# Fitting a nanobody to a helix and strand edge of ribosomal protein uS8c

A surface crowded with charged side chains is hard to recognize, because each polar group that gives up water needs a new partner. This site on the seed plant small ribosomal subunit protein uS8c posed that problem: a helix and neighbouring strands displayed arginine, lysine and glutamate around a few hydrophobic residues.

Target sequence: MDTIANLITSIRNAYIVDKKIVRVTATRTNENIGRILLQEGFIKSIREHKDGQKSFLIFTLKYRKKKEKRITLKRISKPGRKIYSDFPNMPKVLGGMGIAIVSTSRGIMTDREARQKKIGGEILCYVW

Starting nanobody sequence: AVQLQASGGGFVQPGGSLRLSCAASGFKFSRYIMGWFRQAPGKEREFVSAIWFTGGNIYYADSVKGRFTISRDNSKNTVYLQMNSLRAEDTATYYCAAAKQVSPRMREPREYDYWGQGTQVTVSS

A model of the two together, with the target as the first chain:
């Protein structure tokens, strides 16, 4: 199961129908992506919801009203076709207006953080 | 009734260590972010550390990074703060707090729903 693809689809679909929240499976990866989305200002808040033994994350979406800027997520690295980059060649999304979410040996972080720490990693997705 | 009972404070020499505990009851502990704040006399309550629902994400104030370690045990409804290499400026009343959701303002006391009574930590030579 590709939980990152499901997260991206859930967020995209919620924006299409103007929903305020998104419910996703509470995986370590999704929690860390949510943390980055929160710290970078793309979402408003995160809470956890448990339904029996299953845990979910509830993201409260943040709506940007500018015509030229929408919150978009694009899956880059996929199971079976992973995309890596070292820190000097880490891409800048929209000239720095967006971010890349990178999985490194030191955790999941933004492209900016990865460059500052001088480490490379697997590019999970772009957010702009 | 919601209760957060902080304990483990005391007197310690500079360079010493203490472990604070905060036992929670009256709410679903595993659904809450747990945080530690401290307040020295004459100062505003300041953020020390916070830990997400399952312990996967942790935040520290810059002044305590590398010296303090936050952890939680959801089976015991308890959050901990291990404080090493204590300094005189760490002297304060330490409060535990709980918040239902994570926001960009988790370092602000107003973002927390429940508060403990606090435990005194005094670092003096």
């Amino acid at each position: 199961m590709d939980t990152i693809a499901n997260l991206i689809t859930s967020i995209r679909n919620a924006y299409i129908v103007d929903k305020k929240i998104v419910r996703v499976t509470a995986t370590r990866t999704n929690e860390n992506i949510g943390r980055i989305l929160l710290q970078e200002g793309f979402i408003k808040s995160i809470r956890e919801h448990k339904d029996g033994q299953k845990s979910f994350l509830i993201f409260t979406l943040k709506y940007r009203k500018k015509k030229e800027k929408r919150i978009t997520l694009k899956r880059i690295s996929k199971p079976g076709r992973k995309i890596y980059s070292d820190f000097p060649n880490m891409p800048k999304v929209l000239g720095g207006m967006g971010i890349a979410i990178v999985s490194t040996s030191r955790g999941i972080m933004t492209d900016r953080e990865a460059r500052q720490k001088k480490i490379g990693g697997e590019i999970l997705c772009y957010v702009w | 009734a919601v209760q957060l009972q902080a304990s483990g404070g005391g007197f310690v020499q500079p360079g010493g260590s203490l472990r604070l505990s905060c036992a929670a009851s009256g709410f679903k502990f595993s659904r809450y972010i747990m945080g530690w704040f401290r307040q020295a006399p004459g100062k505003e309550r300041e953020f020390v550390s916070a830990i997400w629902f399952t312990g996967g994400n942790i935040y520290y104030a810059d002044s305590v990074k590398g010296r303090f370690t936050i952890s939680r045990d959801n089976s015991k409804n308890t959050v901990y703060l291990q404080m090493n290499s204590l300094r005189a400026e760490d002297t304060a009343t330490y409060y535990c707090a709980a918040a239902k959701q994570v926001s960009p303002r988790m370092r602000e006391p107003r973002e927390y729903d429940y508060w403990g009574q606090g435990t005194q930590v005094t670092v003096s030579s």

Numbering is sequential along each chain and follows no antibody scheme. In the starting model, the binder's CDR2 loop spanned the target's helix and strand, CDR3 lay against target Leu38 and the strand around Ile46, and CDR1 reached target Lys50. Each trial edited the running best and was compared with it. All structures and outcomes were computed predictions, with no assay behind them.

## 1. S103V

Binder Ser103, in CDR3, only grazed target Leu38 and Lys44. Valine in its place was predicted to be deleterious. The variant could not be placed reliably on the target. Losing the hydroxyl may have mattered, although serine's faint contacts did not explain why.

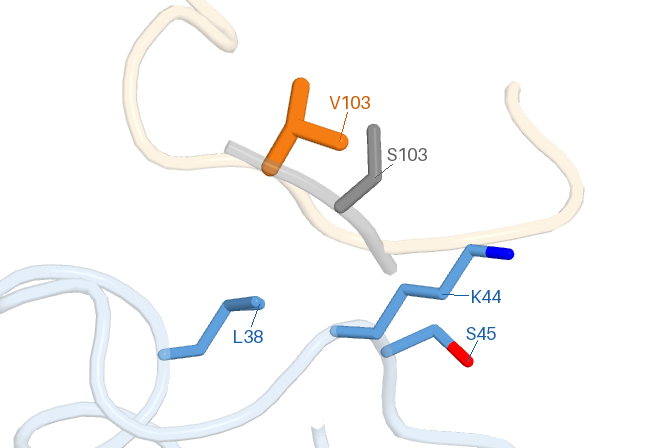
S103V beside target Leu38, Lys44 and Ser45, with the old side chain in gray, the new one in orange and target residues in blue. The close-ups each come from a single predicted structure, whose polar contacts are dashed; the description keeps to bonds found in a majority of the models.

## 2. V102Q

Binder Val102 rested against target Leu38, while its backbone hydrogen-bonded to that of target Ile46. The edit to glutamine was predicted to be deleterious, and no dependable binding arrangement emerged. A flexible polar amide was probably a poor partner for leucine.

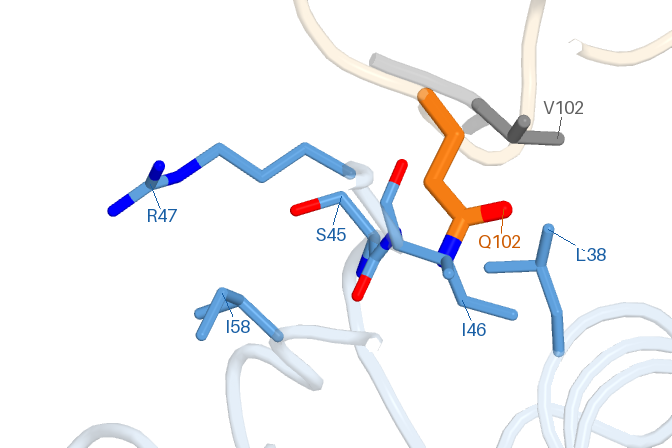
V102Q, overlaid on the earlier design's pose, with target Leu38, Ser45, Ile46, Arg47 and Ile58.

## 3. V102M

Methionine next replaced the same valine opposite target Leu38. The predicted effect was again deleterious, and the binder's placement was uncertain. Hydrophobicity alone seemed insufficient, suggesting that valine's compact, branched shape mattered.

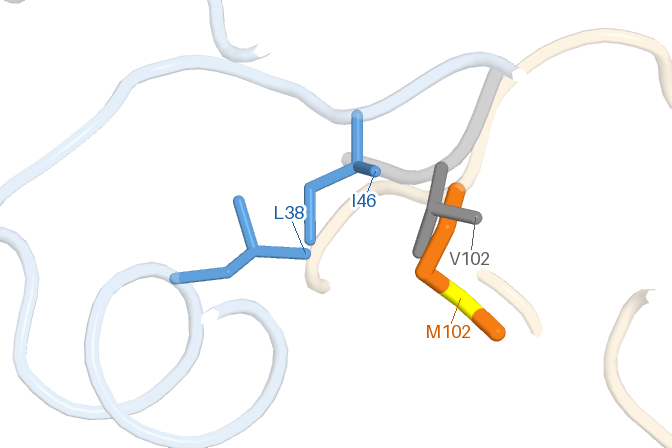
V102M with target Leu38 and Ile46.

## 4. G56H

Binder Gly56, in CDR2, scarcely reached target Glu31. Histidine here was predicted to be strongly beneficial, and the variant became the running best. His56 lay against target Arg28 and hydrogen-bonded to both it and Glu31. Nearby, binder Phe53 gained contact with target Leu57, and binder Thr54 with target Glu31. The imidazole, able to donate and accept hydrogen bonds, plausibly suited this oppositely charged pair and helped seat the loop.

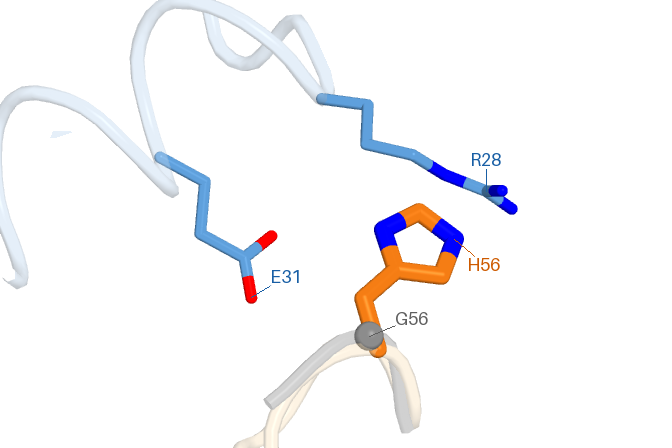
G56H with target Arg28 and Glu31.

## 5. F53Y

The ring of binder Phe53 nestled against target Arg47, Glu48 and Leu57. Tyrosine, which adds a hydroxyl, was predicted to be strongly deleterious. No trustworthy complex was obtained, perhaps because the hydroxyl found neither room nor a polar partner.

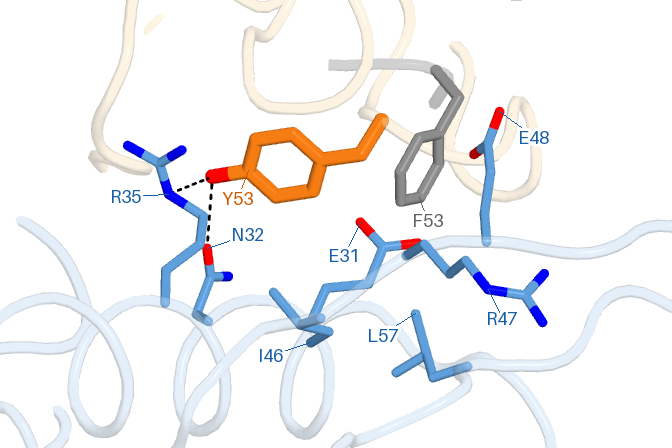
F53Y among target residues including Ile46, Arg47, Glu48 and Leu57.

## 6. W52I

Binder Trp52 bridged target Glu31 and Arg35 on the helix and Ile46 on the strand. With isoleucine, the prediction was strongly deleterious and the binding geometry unresolved. A smaller aliphatic group presumably could not cover the surface spanned by the flat indole.

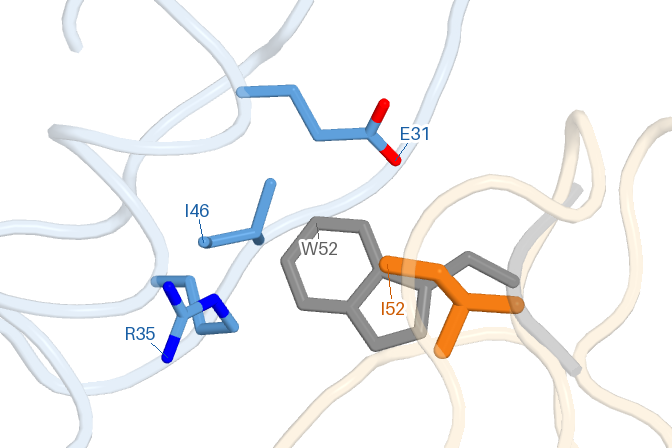
W52I with target Glu31, Arg35 and Ile46.

## 7. V102A

This edit trimmed binder Val102, the partner of target Leu38, to alanine. It was predicted to be deleterious. Ala102 kept the backbone hydrogen bond and leaned on target Ile46 instead of Leu38, which binder Trp52 now touched. Contacts from binder Phe53 to target Leu57 and binder Thr54 to target Glu31 disappeared. A methyl group likely left space that the interface shifted to fill.

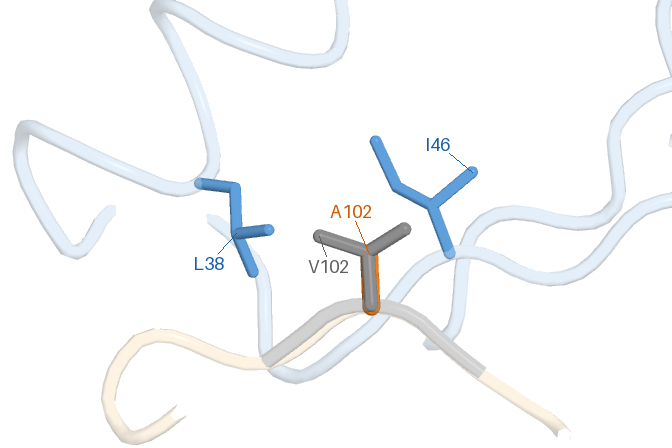
V102A with target Leu38 and Ile46.

## 8. S103T

Threonine replaced binder Ser103, which still only skimmed target Leu38 and Lys44. Predicted to be beneficial, the edit joined G56H in the running best. Thr103 brushed the same residues and target Ser45, too lightly to explain the gain. Given the result with similarly shaped valine, branching may have steadied the loop usefully only when a hydroxyl remained.

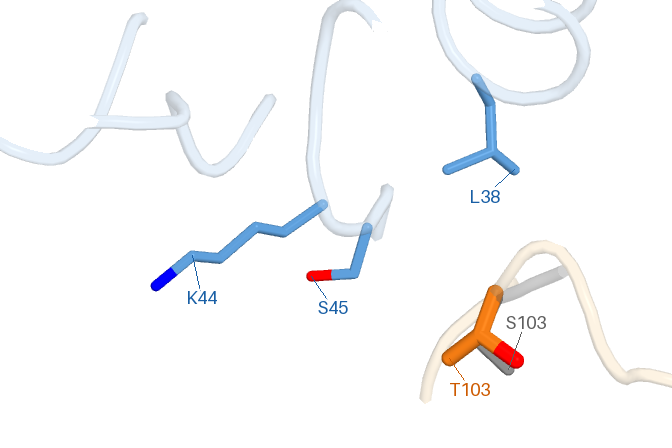
S103T with target Leu38, Lys44 and Ser45.

## 9. Q101P

Binder Gln101 hydrogen-bonded to target Ser45 and lay along both it and Arg47. A strongly deleterious effect was predicted for proline, with no credible docked arrangement. Proline cannot donate a hydrogen bond, and its ring may also have distorted the adjacent backbone that paired with target Ile46.

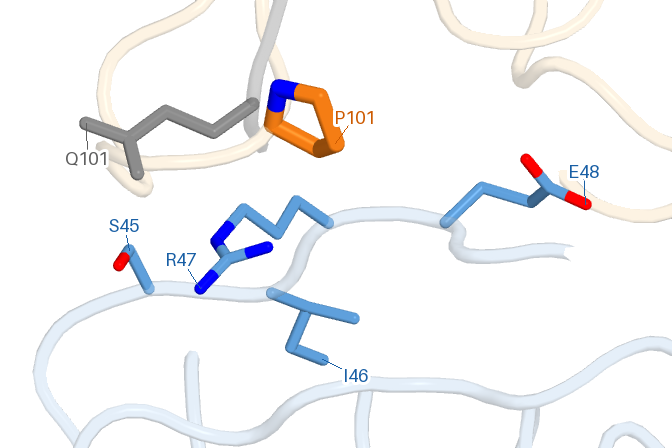
Q101P, overlaid on the earlier design's pose, with target Ser45, Ile46, Arg47 and Glu48.

## 10. K28T

Binder Lys28, in CDR1, had no persistent contact with the target. Threonine was predicted to be neutral, so the running best kept lysine. Thr28 also found no lasting partner, as would be expected at a peripheral position.

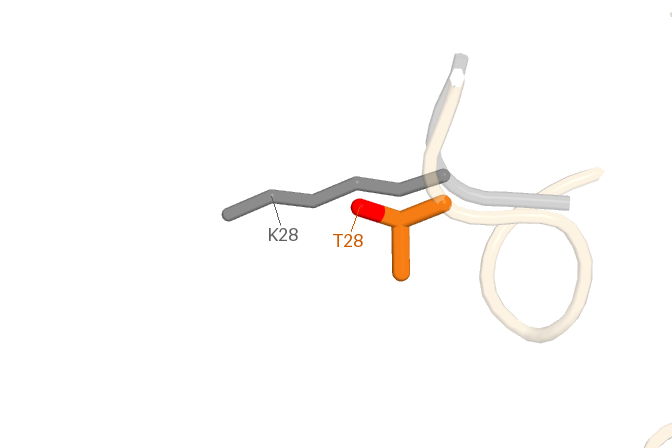
K28T, with no target residue near enough to be drawn.

## 11. R31T

Binder Arg31, also in CDR1, formed a salt bridge with target Glu48. Its replacement by threonine was predicted to be beneficial and was carried forward. Thr31 settled against target Lys50, while binder His56 lost its hydrogen bond to target Arg28 and binder Gln101 its packing with target Arg47. These contacts did not readily account for the gain. Possibly, removing a long cation near target Lys50 outweighed the loss of the salt bridge.

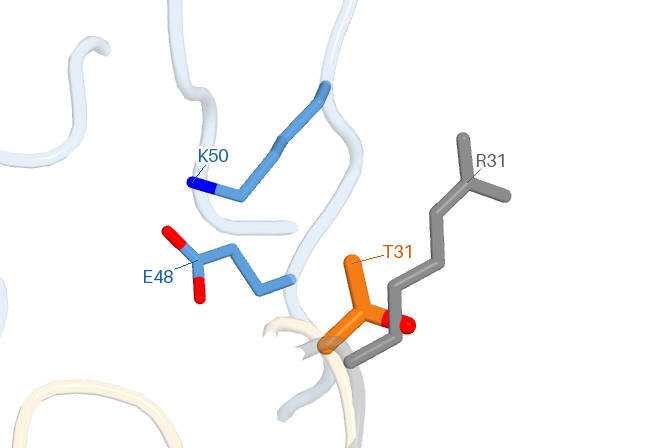
R31T with target Glu48 and Lys50.

## 12. N57E

Binder Asn57 hydrogen-bonded to target Glu31, Asn32 and Arg35, and also pressed against that arginine. The prediction for glutamate was strongly deleterious. Glu57 stayed against target Arg35 and formed a salt bridge with it, but the wider network vanished. Binder Thr31 also parted from target Lys50, and binder Thr54 from target Glu31. A carboxylate cannot donate hydrogen bonds as an amide does, and it probably repelled target Glu31.

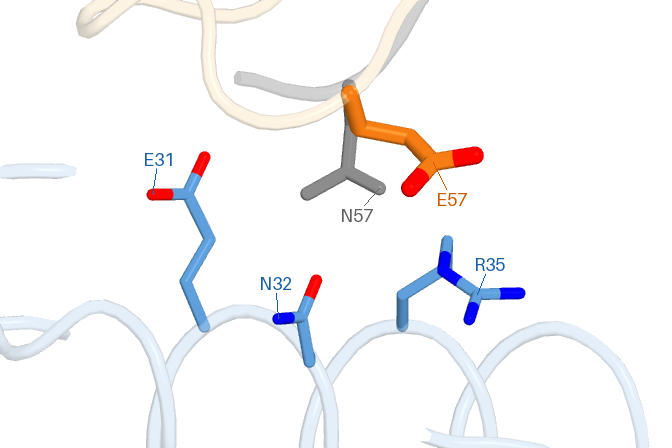
N57E with target Glu31, Asn32 and Arg35.

## 13. K100Q

Binder Lys100, in CDR3, made glancing contact with target Arg47 and Glu48. Glutamine was neutral in the prediction and was not retained. It lightly touched target Ile46 and Arg47, and the result suggested that the positive charge was dispensable.

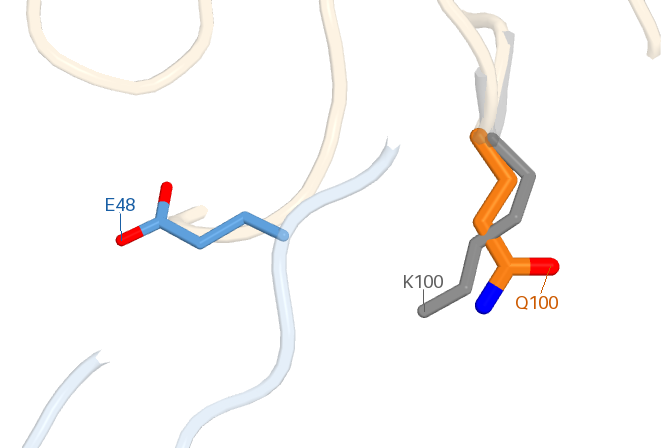
K100Q with target Glu48.

## 14. K100H

The same lysine, at the fringe of target Arg47 and Glu48, was changed to histidine. This edit was predicted to be strongly deleterious. His100 grazed target Arg47, while binder Thr54, Asn57 and Gln101 lost their packing against target Glu31, Arg35 and Ser45, respectively. A rigid ring may have unsettled the loops where flexible lysine or glutamine fitted.

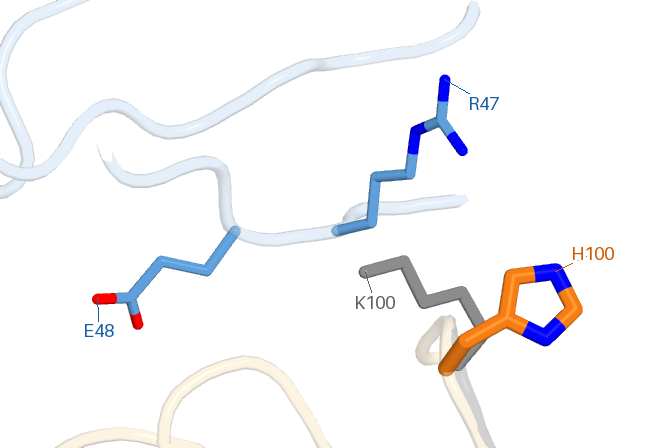
K100H with target Arg47 and Glu48.

## 15. K28E

In the running best, binder Lys28 now lay against target Lys50. Reversing its charge with glutamate had a neutral predicted effect, and lysine stayed. Glu28 held no stable contact, although binder Thr31 reached target Glu48 and binder His56 regained its hydrogen bond to target Arg28. Charge at this binder position apparently mattered little.

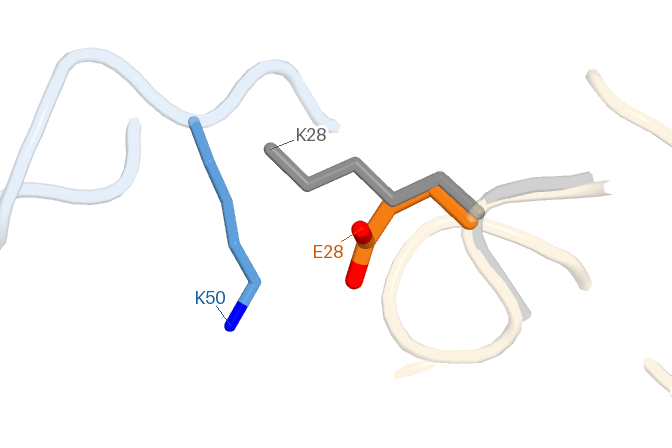
K28E with target Lys50.

## 16. V102Y

Tyrosine replaced binder Val102, which still touched target Leu38 and paired with the backbone of target Ile46. The edit was predicted to be strongly deleterious. Both interactions survived, and binder Gln101 regained contact with target Arg47, so the contacts left the penalty unexplained. The large ring may have strained a space better fitted by valine.

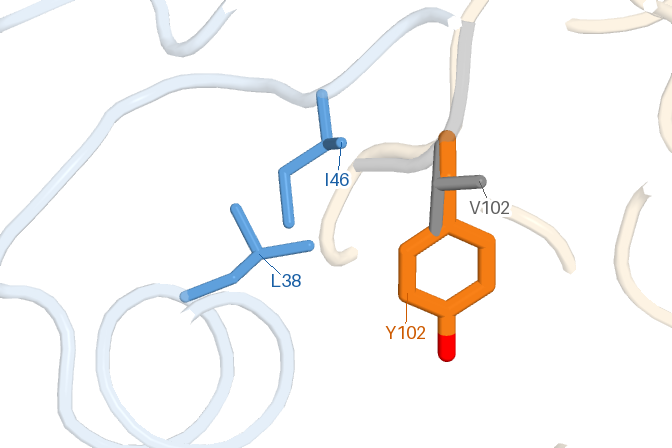
V102Y with target Leu38 and Ile46.

## What the target wanted from a binder

The overall best design carried R31T, G56H and S103T, a combination predicted to be strongly beneficial relative to the start.

Final nanobody sequence: AVQLQASGGGFVQPGGSLRLSCAASGFKFSTYIMGWFRQAPGKEREFVSAIWFTGHNIYYADSVKGRFTISRDNSKNTVYLQMNSLRAEDTATYYCAAAKQVTPRMREPREYDYWGQGTQVTVSS

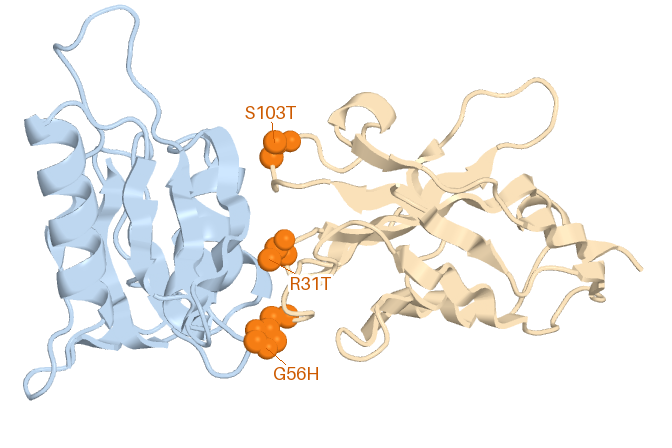
The final complex, with the target in pale blue, the binder in pale orange and side chains that differ from the start as orange spheres.

In the binder's CDR2, the predictions favored a broad aromatic at Trp52 to bridge helix and strand, and a ring without a hydroxyl at Phe53. They also favored versatile polar groups facing the helix: binder His56 against target Arg28, and the amide of binder Asn57 among target Glu31, Asn32 and Arg35.

In CDR3, they favored binder Gln101 bonded to target Ser45, and compact, branched Val102 paired with the backbone of target Ile46. That valine shared target Leu38 with binder Pro104, which was never varied. Threonine was preferred at binder positions 31 and 103, while position 28 tolerated each charge tried.

The predictions argued against shrinking, lengthening or enlarging binder Val102, and against proline at 101, histidine at 100 or valine at 103. Nor did they reward salt bridges for their own sake: at binder positions 31 and 57, an uncharged polar side chain was favored over one that formed an ion pair.